Biochemist: The target is a bacterial DUF4435 domain-containing protein, and the binder is an antibody Fv.

Target: MKYHIEDLRDQLHNHNWIVLKESEGNDLDISEYWTIRHRYQPNKTCTLVFEGMDDLEVLPIEKSYACFLSEEPTISLYFSKSIKLWKRDLNTFILNLNSFIIY

Starting binder: VH: QVELVQSGAEVKKPGESLKISCKGSGYTFTKSPIGWVRQAPGKGLEWMGIISPGKSKTRYSPSFQGQVTISADKSISTAYLQWSSLKASDTAMYYCARISDEVSPGVLGYWGQGTLVTVSS VL: DIALTQPASVSGSPGQSITISCTGTSSDVRRMNYVSWYQQHPGKAPKLMIYEEEERPSGVSNRFSGSKSGNTASLTISGLQAEDEADYYCSSPGLFFSSLVFGGGTKLTVL

Predicted complex (target, then binder):
């Protein structure tokens, strides 16, 4: 959904994450890759993988089902249409990202 | 209204091939993945795999990888489950089910009526 | 590797409330937010009763409710009726969100 991606960008920004690059996925099951970096960890980058299963030529990122951290896939975010679940799960995802990068 | 209509019951012998079908209607077939679920007699539900029909992208449960073929013909809004050589242990009810695009992925909101496959000597 | 554990059977009397549990491994805690519940009467296809932990599809009685605590999802049926006698399955997304895992099923008997 469009608001999922906008909210994710806002929360990343508010927690000092920078999206360095948005790379095209494939036409099968990956919408995009985001290369991200924490502002105060300049020597570490991470990759968010946006997962979808849509039969379009290029899957728009707004149609993604979920994203996960390539380096630790259990750090993942499901794009629930329930506002309650979305807000809770987005907050948890950002906390887990921050804990992952600490060092 | 969304409907999934499956092909009729099959009685087969071990070693025979089989292809069963699931025809979708009442929605855009290429926009909603179709999953297959097995239920052996007296047993629980088992996820077999999924197809996204437009690109024929499939993903199998590890237990079924290499055991069956999932395919689709988008021109007739039909998904298929196929065996090249049936075994007695393939005796089961097989359901197709539609993954809903109105809720989270992995929610099976619409189910076919099932196809009973019996494999015996 | 994700597994969902359900009791084999539960029973209750008409009018009673009963609860069916579905427990994942500790590594699955967040996926338990996305558990769905299916009801299956003998000889019939499963029917979706609950999705995304607590959401009810249109046409499902409000006697059916879902909840979660930690890595355990629960289906609660209040005002138990004879027609609730069926098998109940939980499911959650697998390692990939396009994959599913089912619990082993719970037979509900109404006494």

Where is the binding site?

Structural biologist: It centers on strand residues Y65 and Y78, flanked by M53 in an acidic loop and by a helix carrying K84, R88 and D89. All structures and outcomes here are computed, not measured. HC and LC mark the binder's heavy and light chains, each numbered sequentially; unprefixed residues are the target's.

Biochemist: What does HC P105M do in CDR-H3?

Structural biologist: Predicted affinity is much higher, making this the running best. Methionine keeps proline's contact with Y65 and backbone hydrogen bond to Y78, while HC V103 and HC S104 gain backbone bonds to K81 and Y78, respectively. Removing proline's constraint may let the loop settle against the strand.

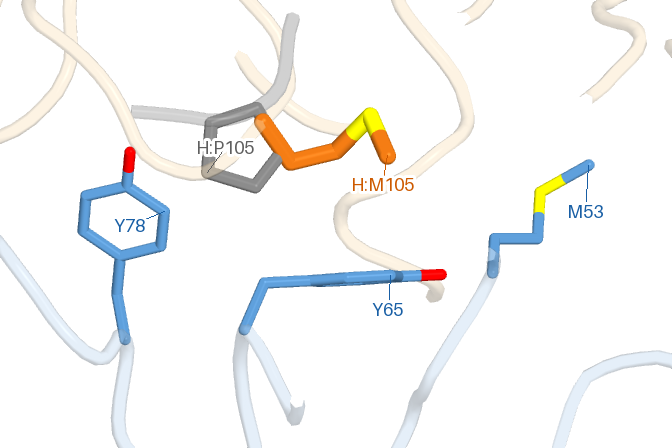
HC P105M beside M53, Y65 and Y78, with the old side chain gray, the new orange and the target blue. Here and below, any dashes link polar atoms that lie close in one sampled model; the text counts only contacts that most of the models share.

Biochemist: And HC I50L with HC E102M?

Structural biologist: The pair is predicted to be very harmful. In CDR-H2, leucine meets M53 as isoleucine does; in CDR-H3, methionine gives up a faint touch on K81, and HC V103 loses its bond there. Neither mutation can be singled out.

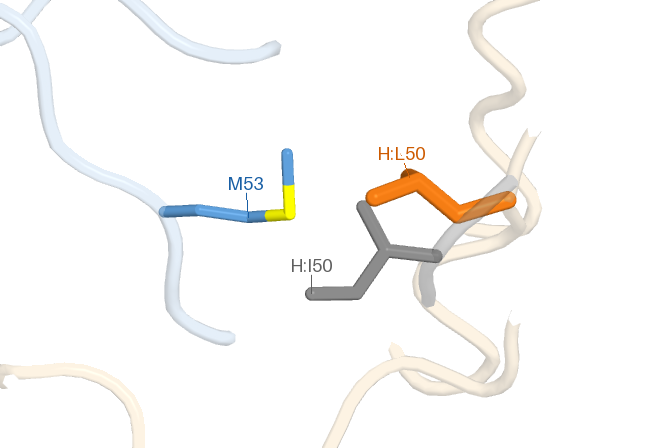
HC I50L beside M53.

Biochemist: What about LC S98Y in CDR-L3?

Structural biologist: Predicted affinity is far lower. Tyrosine lies against M53 and Y65 but loses serine's hydrogen bond to Y65, and CDR-H3 sheds contacts with Y65 and K81. The ring may crowd a spot suited to something small and polar.

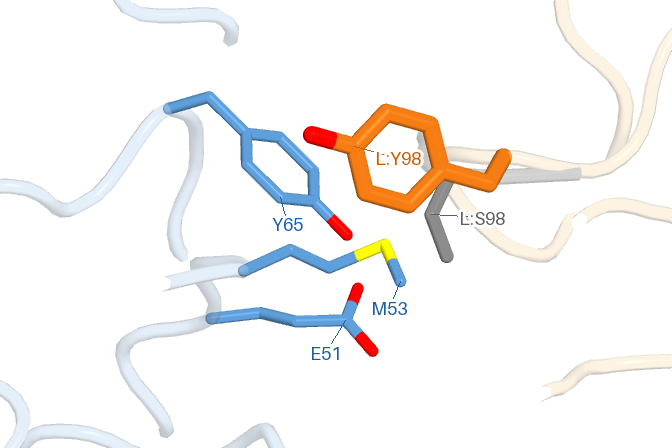
LC S98Y with E51, M53 and Y65.

Biochemist: How does HC S104M fare?

Structural biologist: It is predicted to be harmless, without benefit, and is not kept. Methionine trades serine's hydrogen bond to the F79 backbone for contact with K81. The Y65 contact and backbone bond to Y78 survive, perhaps explaining the tolerance.

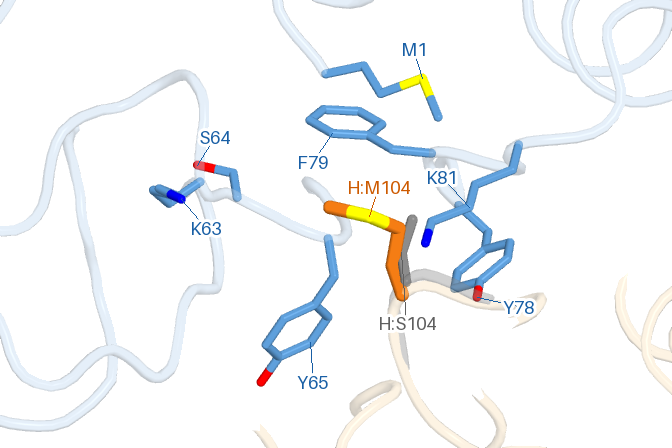
HC S104M among Y65, Y78, F79 and K81.

Biochemist: And LC F97M in CDR-L3?

Structural biologist: This mutant has lower predicted affinity. The backbone bond to E51 remains, but the ring's packing against Y65, A66 and Y78 disappears. A flexible chain probably covers this aromatic patch less well.

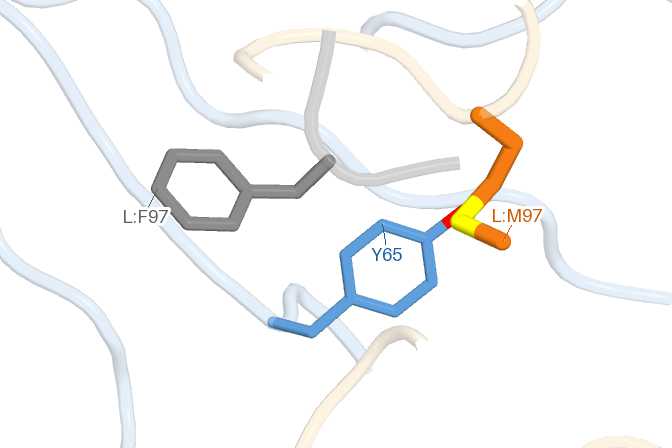
LC F97M near Y65, with the old binder laid onto the new pose.

Biochemist: What happens with HC V103T?

Structural biologist: Predicted affinity is essentially unchanged, so valine stays. Both residues bond to K81 through their backbone, which needs no particular side chain.

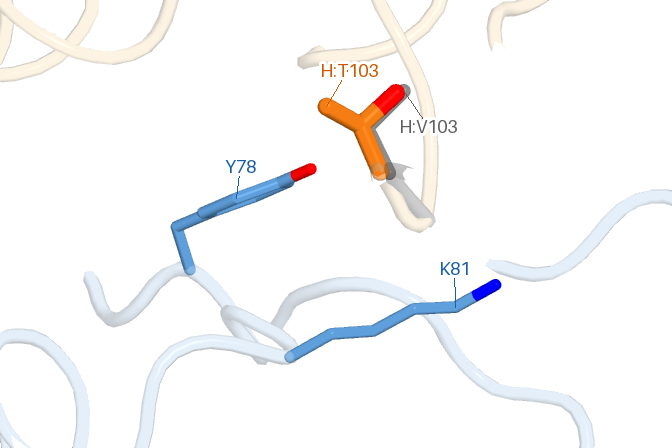
HC V103T beside Y78 and K81.

Biochemist: And LC Y34F in CDR-L1?

Structural biologist: It is predicted to be very harmful. Tyrosine rests against Y78 and hydrogen-bonds to D89, and phenylalanine lacks the hydroxyl for that bond. This suggests an important anchor, though the mutant cannot be placed reliably enough to read its contacts.

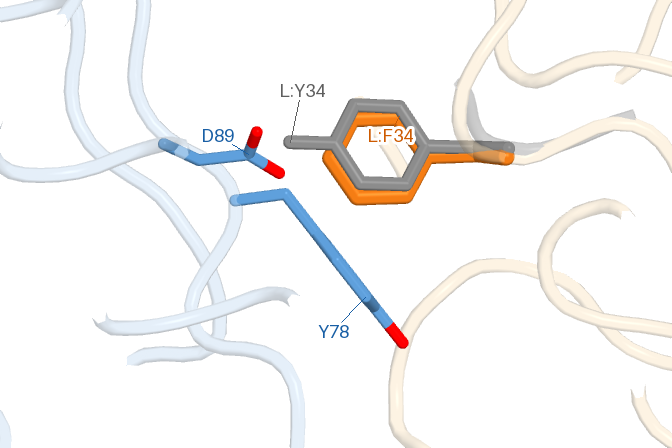
LC Y34F near Y78 and D89, with the mutant laid onto the earlier design's pose.

Biochemist: What does LC F96R do?

Structural biologist: Predicted affinity is higher, and the mutation joins the running best. Arginine preserves phenylalanine's packing against E51 and F68 while adding salt bridges to D29 and E51. Its long stem and positive tip seem suited to this acidic edge.

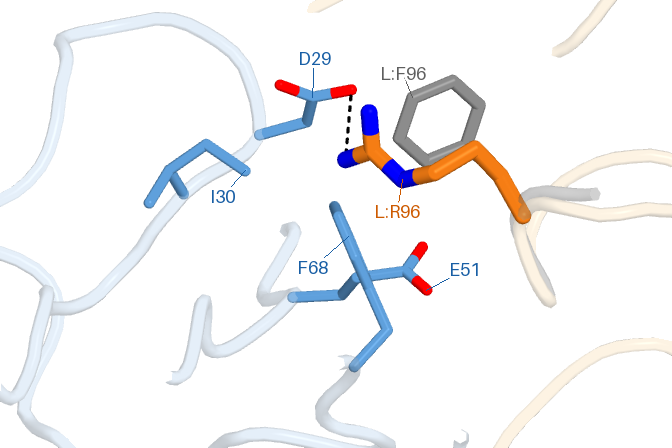
LC F96R with D29, E51 and F68.

Biochemist: What about HC V103T on this new background?

Structural biologist: It is again predicted to be harmless, and is not carried forward. Threonine now only grazes Y78 and K81, losing the backbone bond to K81, so that bond appears dispensable.

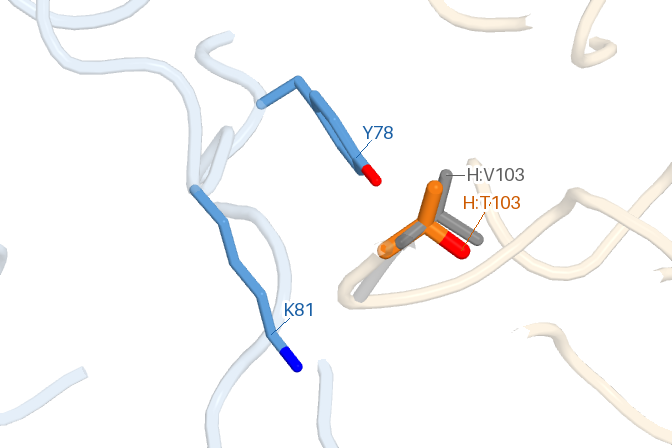
HC V103T near Y78 and K81.

Biochemist: And the charge reversal HC K31D in CDR-H1?

Structural biologist: Predicted affinity holds about level, so lysine stays. Its salt bridge to D55 vanishes and aspartate finds no stable partner, but HC S52 and HC G54 gain hydrogen bonds to D55, possibly compensating.

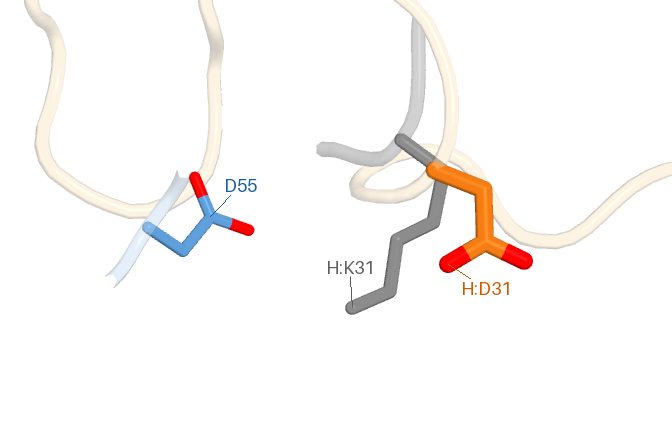
HC K31D beside D55.

Biochemist: Next door, what about HC T30L?

Structural biologist: It is predicted to be harmless, leaving the running best as it is. Either side chain merely brushes D55, so leucine probably has little to bury.

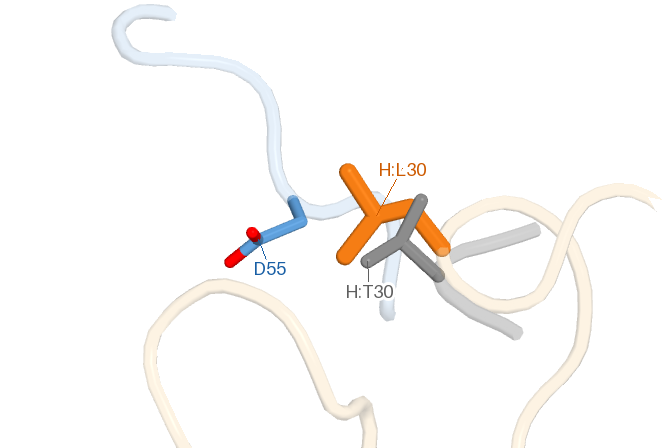
HC T30L near D55.

Biochemist: How do HC K31G and LC F97I fare together?

Structural biologist: Predicted affinity is much lower. Glycine loses the D55 salt bridge, while isoleucine only skims M53 and Y65 instead of covering Y65, A66 and Y78. Earlier single mutations make the lost ring the likelier cause, but this pair cannot establish that.

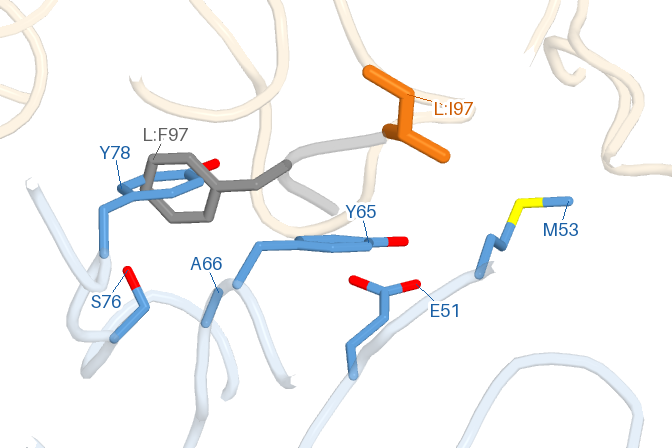
LC F97I among M53, Y65, A66 and Y78.

Biochemist: And LC Y34E?

Structural biologist: This mutation is predicted to be severely harmful, and no dependable binding arrangement emerges. Glutamate removes the ring that meets Y78 and would put negative charge near D89, plausibly replacing a hydrogen bond with repulsion.

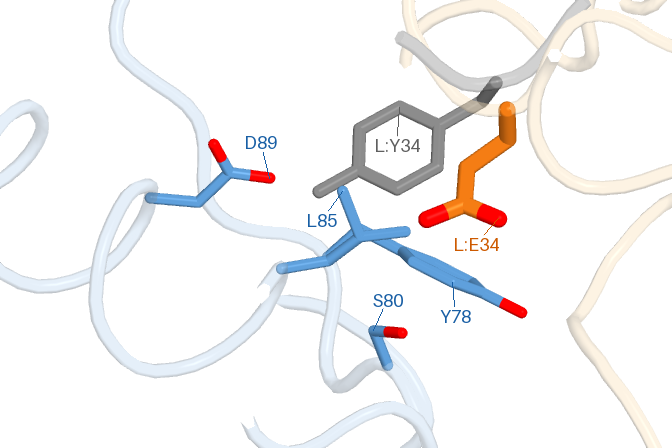
LC Y34E near Y78, S80, L85 and D89, with the mutant laid onto the earlier design's pose.

Biochemist: What does HC M105V do?

Structural biologist: Predicted affinity is lower. Valine retains the Y65 contact and backbone bond to Y78, but neighboring HC S104 loses its packing against Y78 and its bond to F79. Branching close to the backbone may distort the loop.

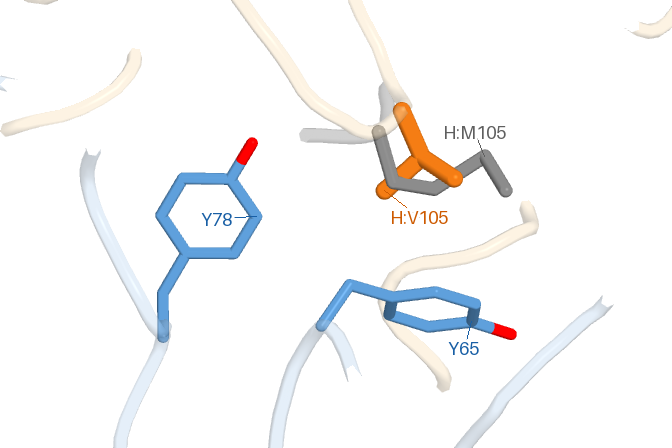
HC M105V beside Y65 and Y78.

Biochemist: And HC I50L alone?

Structural biologist: It is predicted to be harmful. Both isomers touch M53, so the direct contacts do not explain why. HC K57 loses its hydrogen bond to the L56 backbone, which might reflect a shift in CDR-H2.

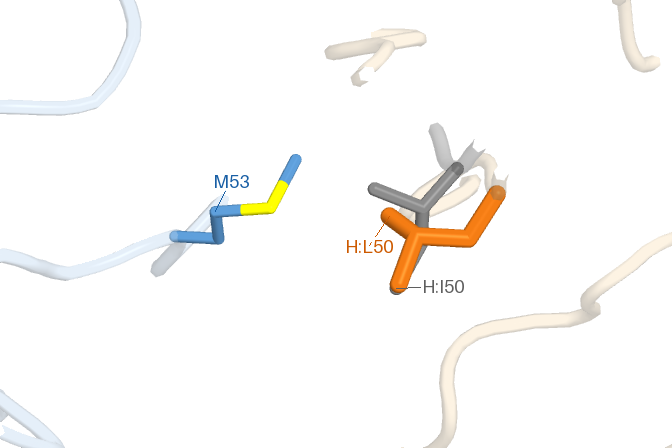
HC I50L next to M53.

Biochemist: What about HC K57F with LC E53D?

Structural biologist: Together they are predicted to be helpful, and both enter the running best. In CDR-H2, phenylalanine keeps lysine's contact with L28 and exchanges those with D27 and L56 for packing against D29 and M53. HC P33 also reaches M53, and HC K31 gains a salt bridge to D54. In CDR-L2, the shorter aspartate loses the salt bridge to R88. Better burial of M53 may outweigh that loss, though neither mutation is isolated.

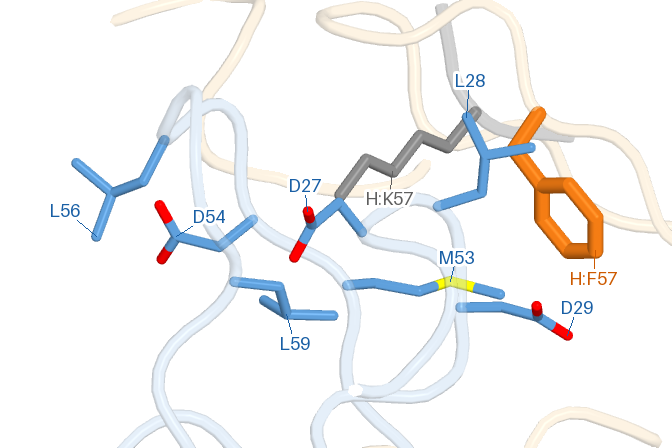
HC K57F among D27, L28, D29, M53 and L56.

Biochemist: And HC M105F with LC N33H?

Structural biologist: Predicted affinity is about the same, so neither is kept. Phenylalanine reproduces methionine's contacts with M53, Y65 and Y78. In CDR-L1, histidine swaps glancing contacts with R88 and D89 for an equally faint one with S76.

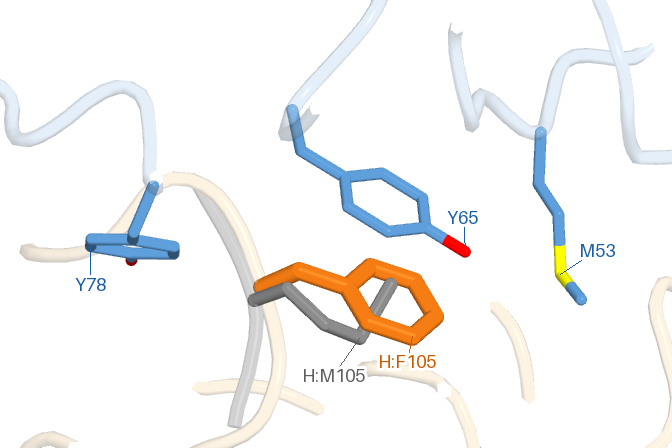
HC M105F with M53, Y65 and Y78.

Biochemist: Which design is best overall?

Structural biologist: The one carrying HC P105M, HC K57F, LC E53D and LC F96R. Its predicted affinity is far higher than the starting binder's, and its interface is modeled with confidence.

Final binder: VH: QVELVQSGAEVKKPGESLKISCKGSGYTFTKSPIGWVRQAPGKGLEWMGIISPGKSFTRYSPSFQGQVTISADKSISTAYLQWSSLKASDTAMYYCARISDEVSMGVLGYWGQGTLVTVSS VL: DIALTQPASVSGSPGQSITISCTGTSSDVRRMNYVSWYQQHPGKAPKLMIYEDEERPSGVSNRFSGSKSGNTASLTISGLQAEDEADYYCSSPGLRFSSLVFGGGTKLTVL

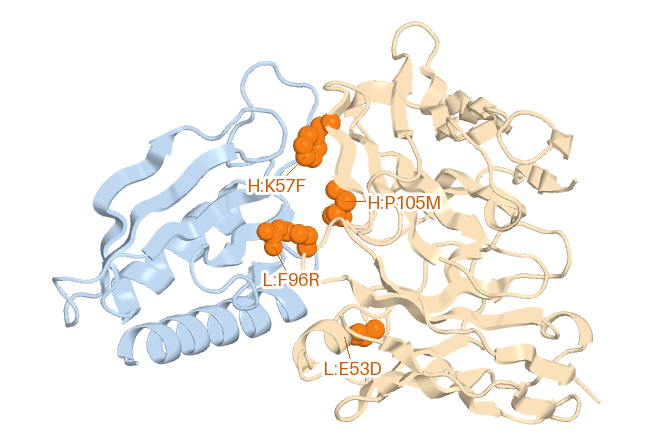
The final complex, with the target pale blue, the binder pale orange and side chains that differ from the start as orange spheres.

Biochemist: So what does this target want from a binder?

Structural biologist: The predictions favor aromatic cover around Y65 and Y78, from LC F97 and from LC Y34, whose hydroxyl also reaches D89. CDR-H3 supplies backbone bonds to Y78, with methionine favored at HC 105; phenylalanine seems tolerated there, though seen only in a pair. Near M53, they favor HC I50 and, with the same caveat, HC F57. The acidic patch at D29 and E51 suits arginine, as in LC R96 and HC R59.

HC 30, 31, 103 and 104 tolerate the single mutations tried. The predictions argue against proline or valine at HC 105, leucine at HC 50, a bulky ring replacing LC S98, and losing either the LC F97 ring or the LC Y34 hydroxyl.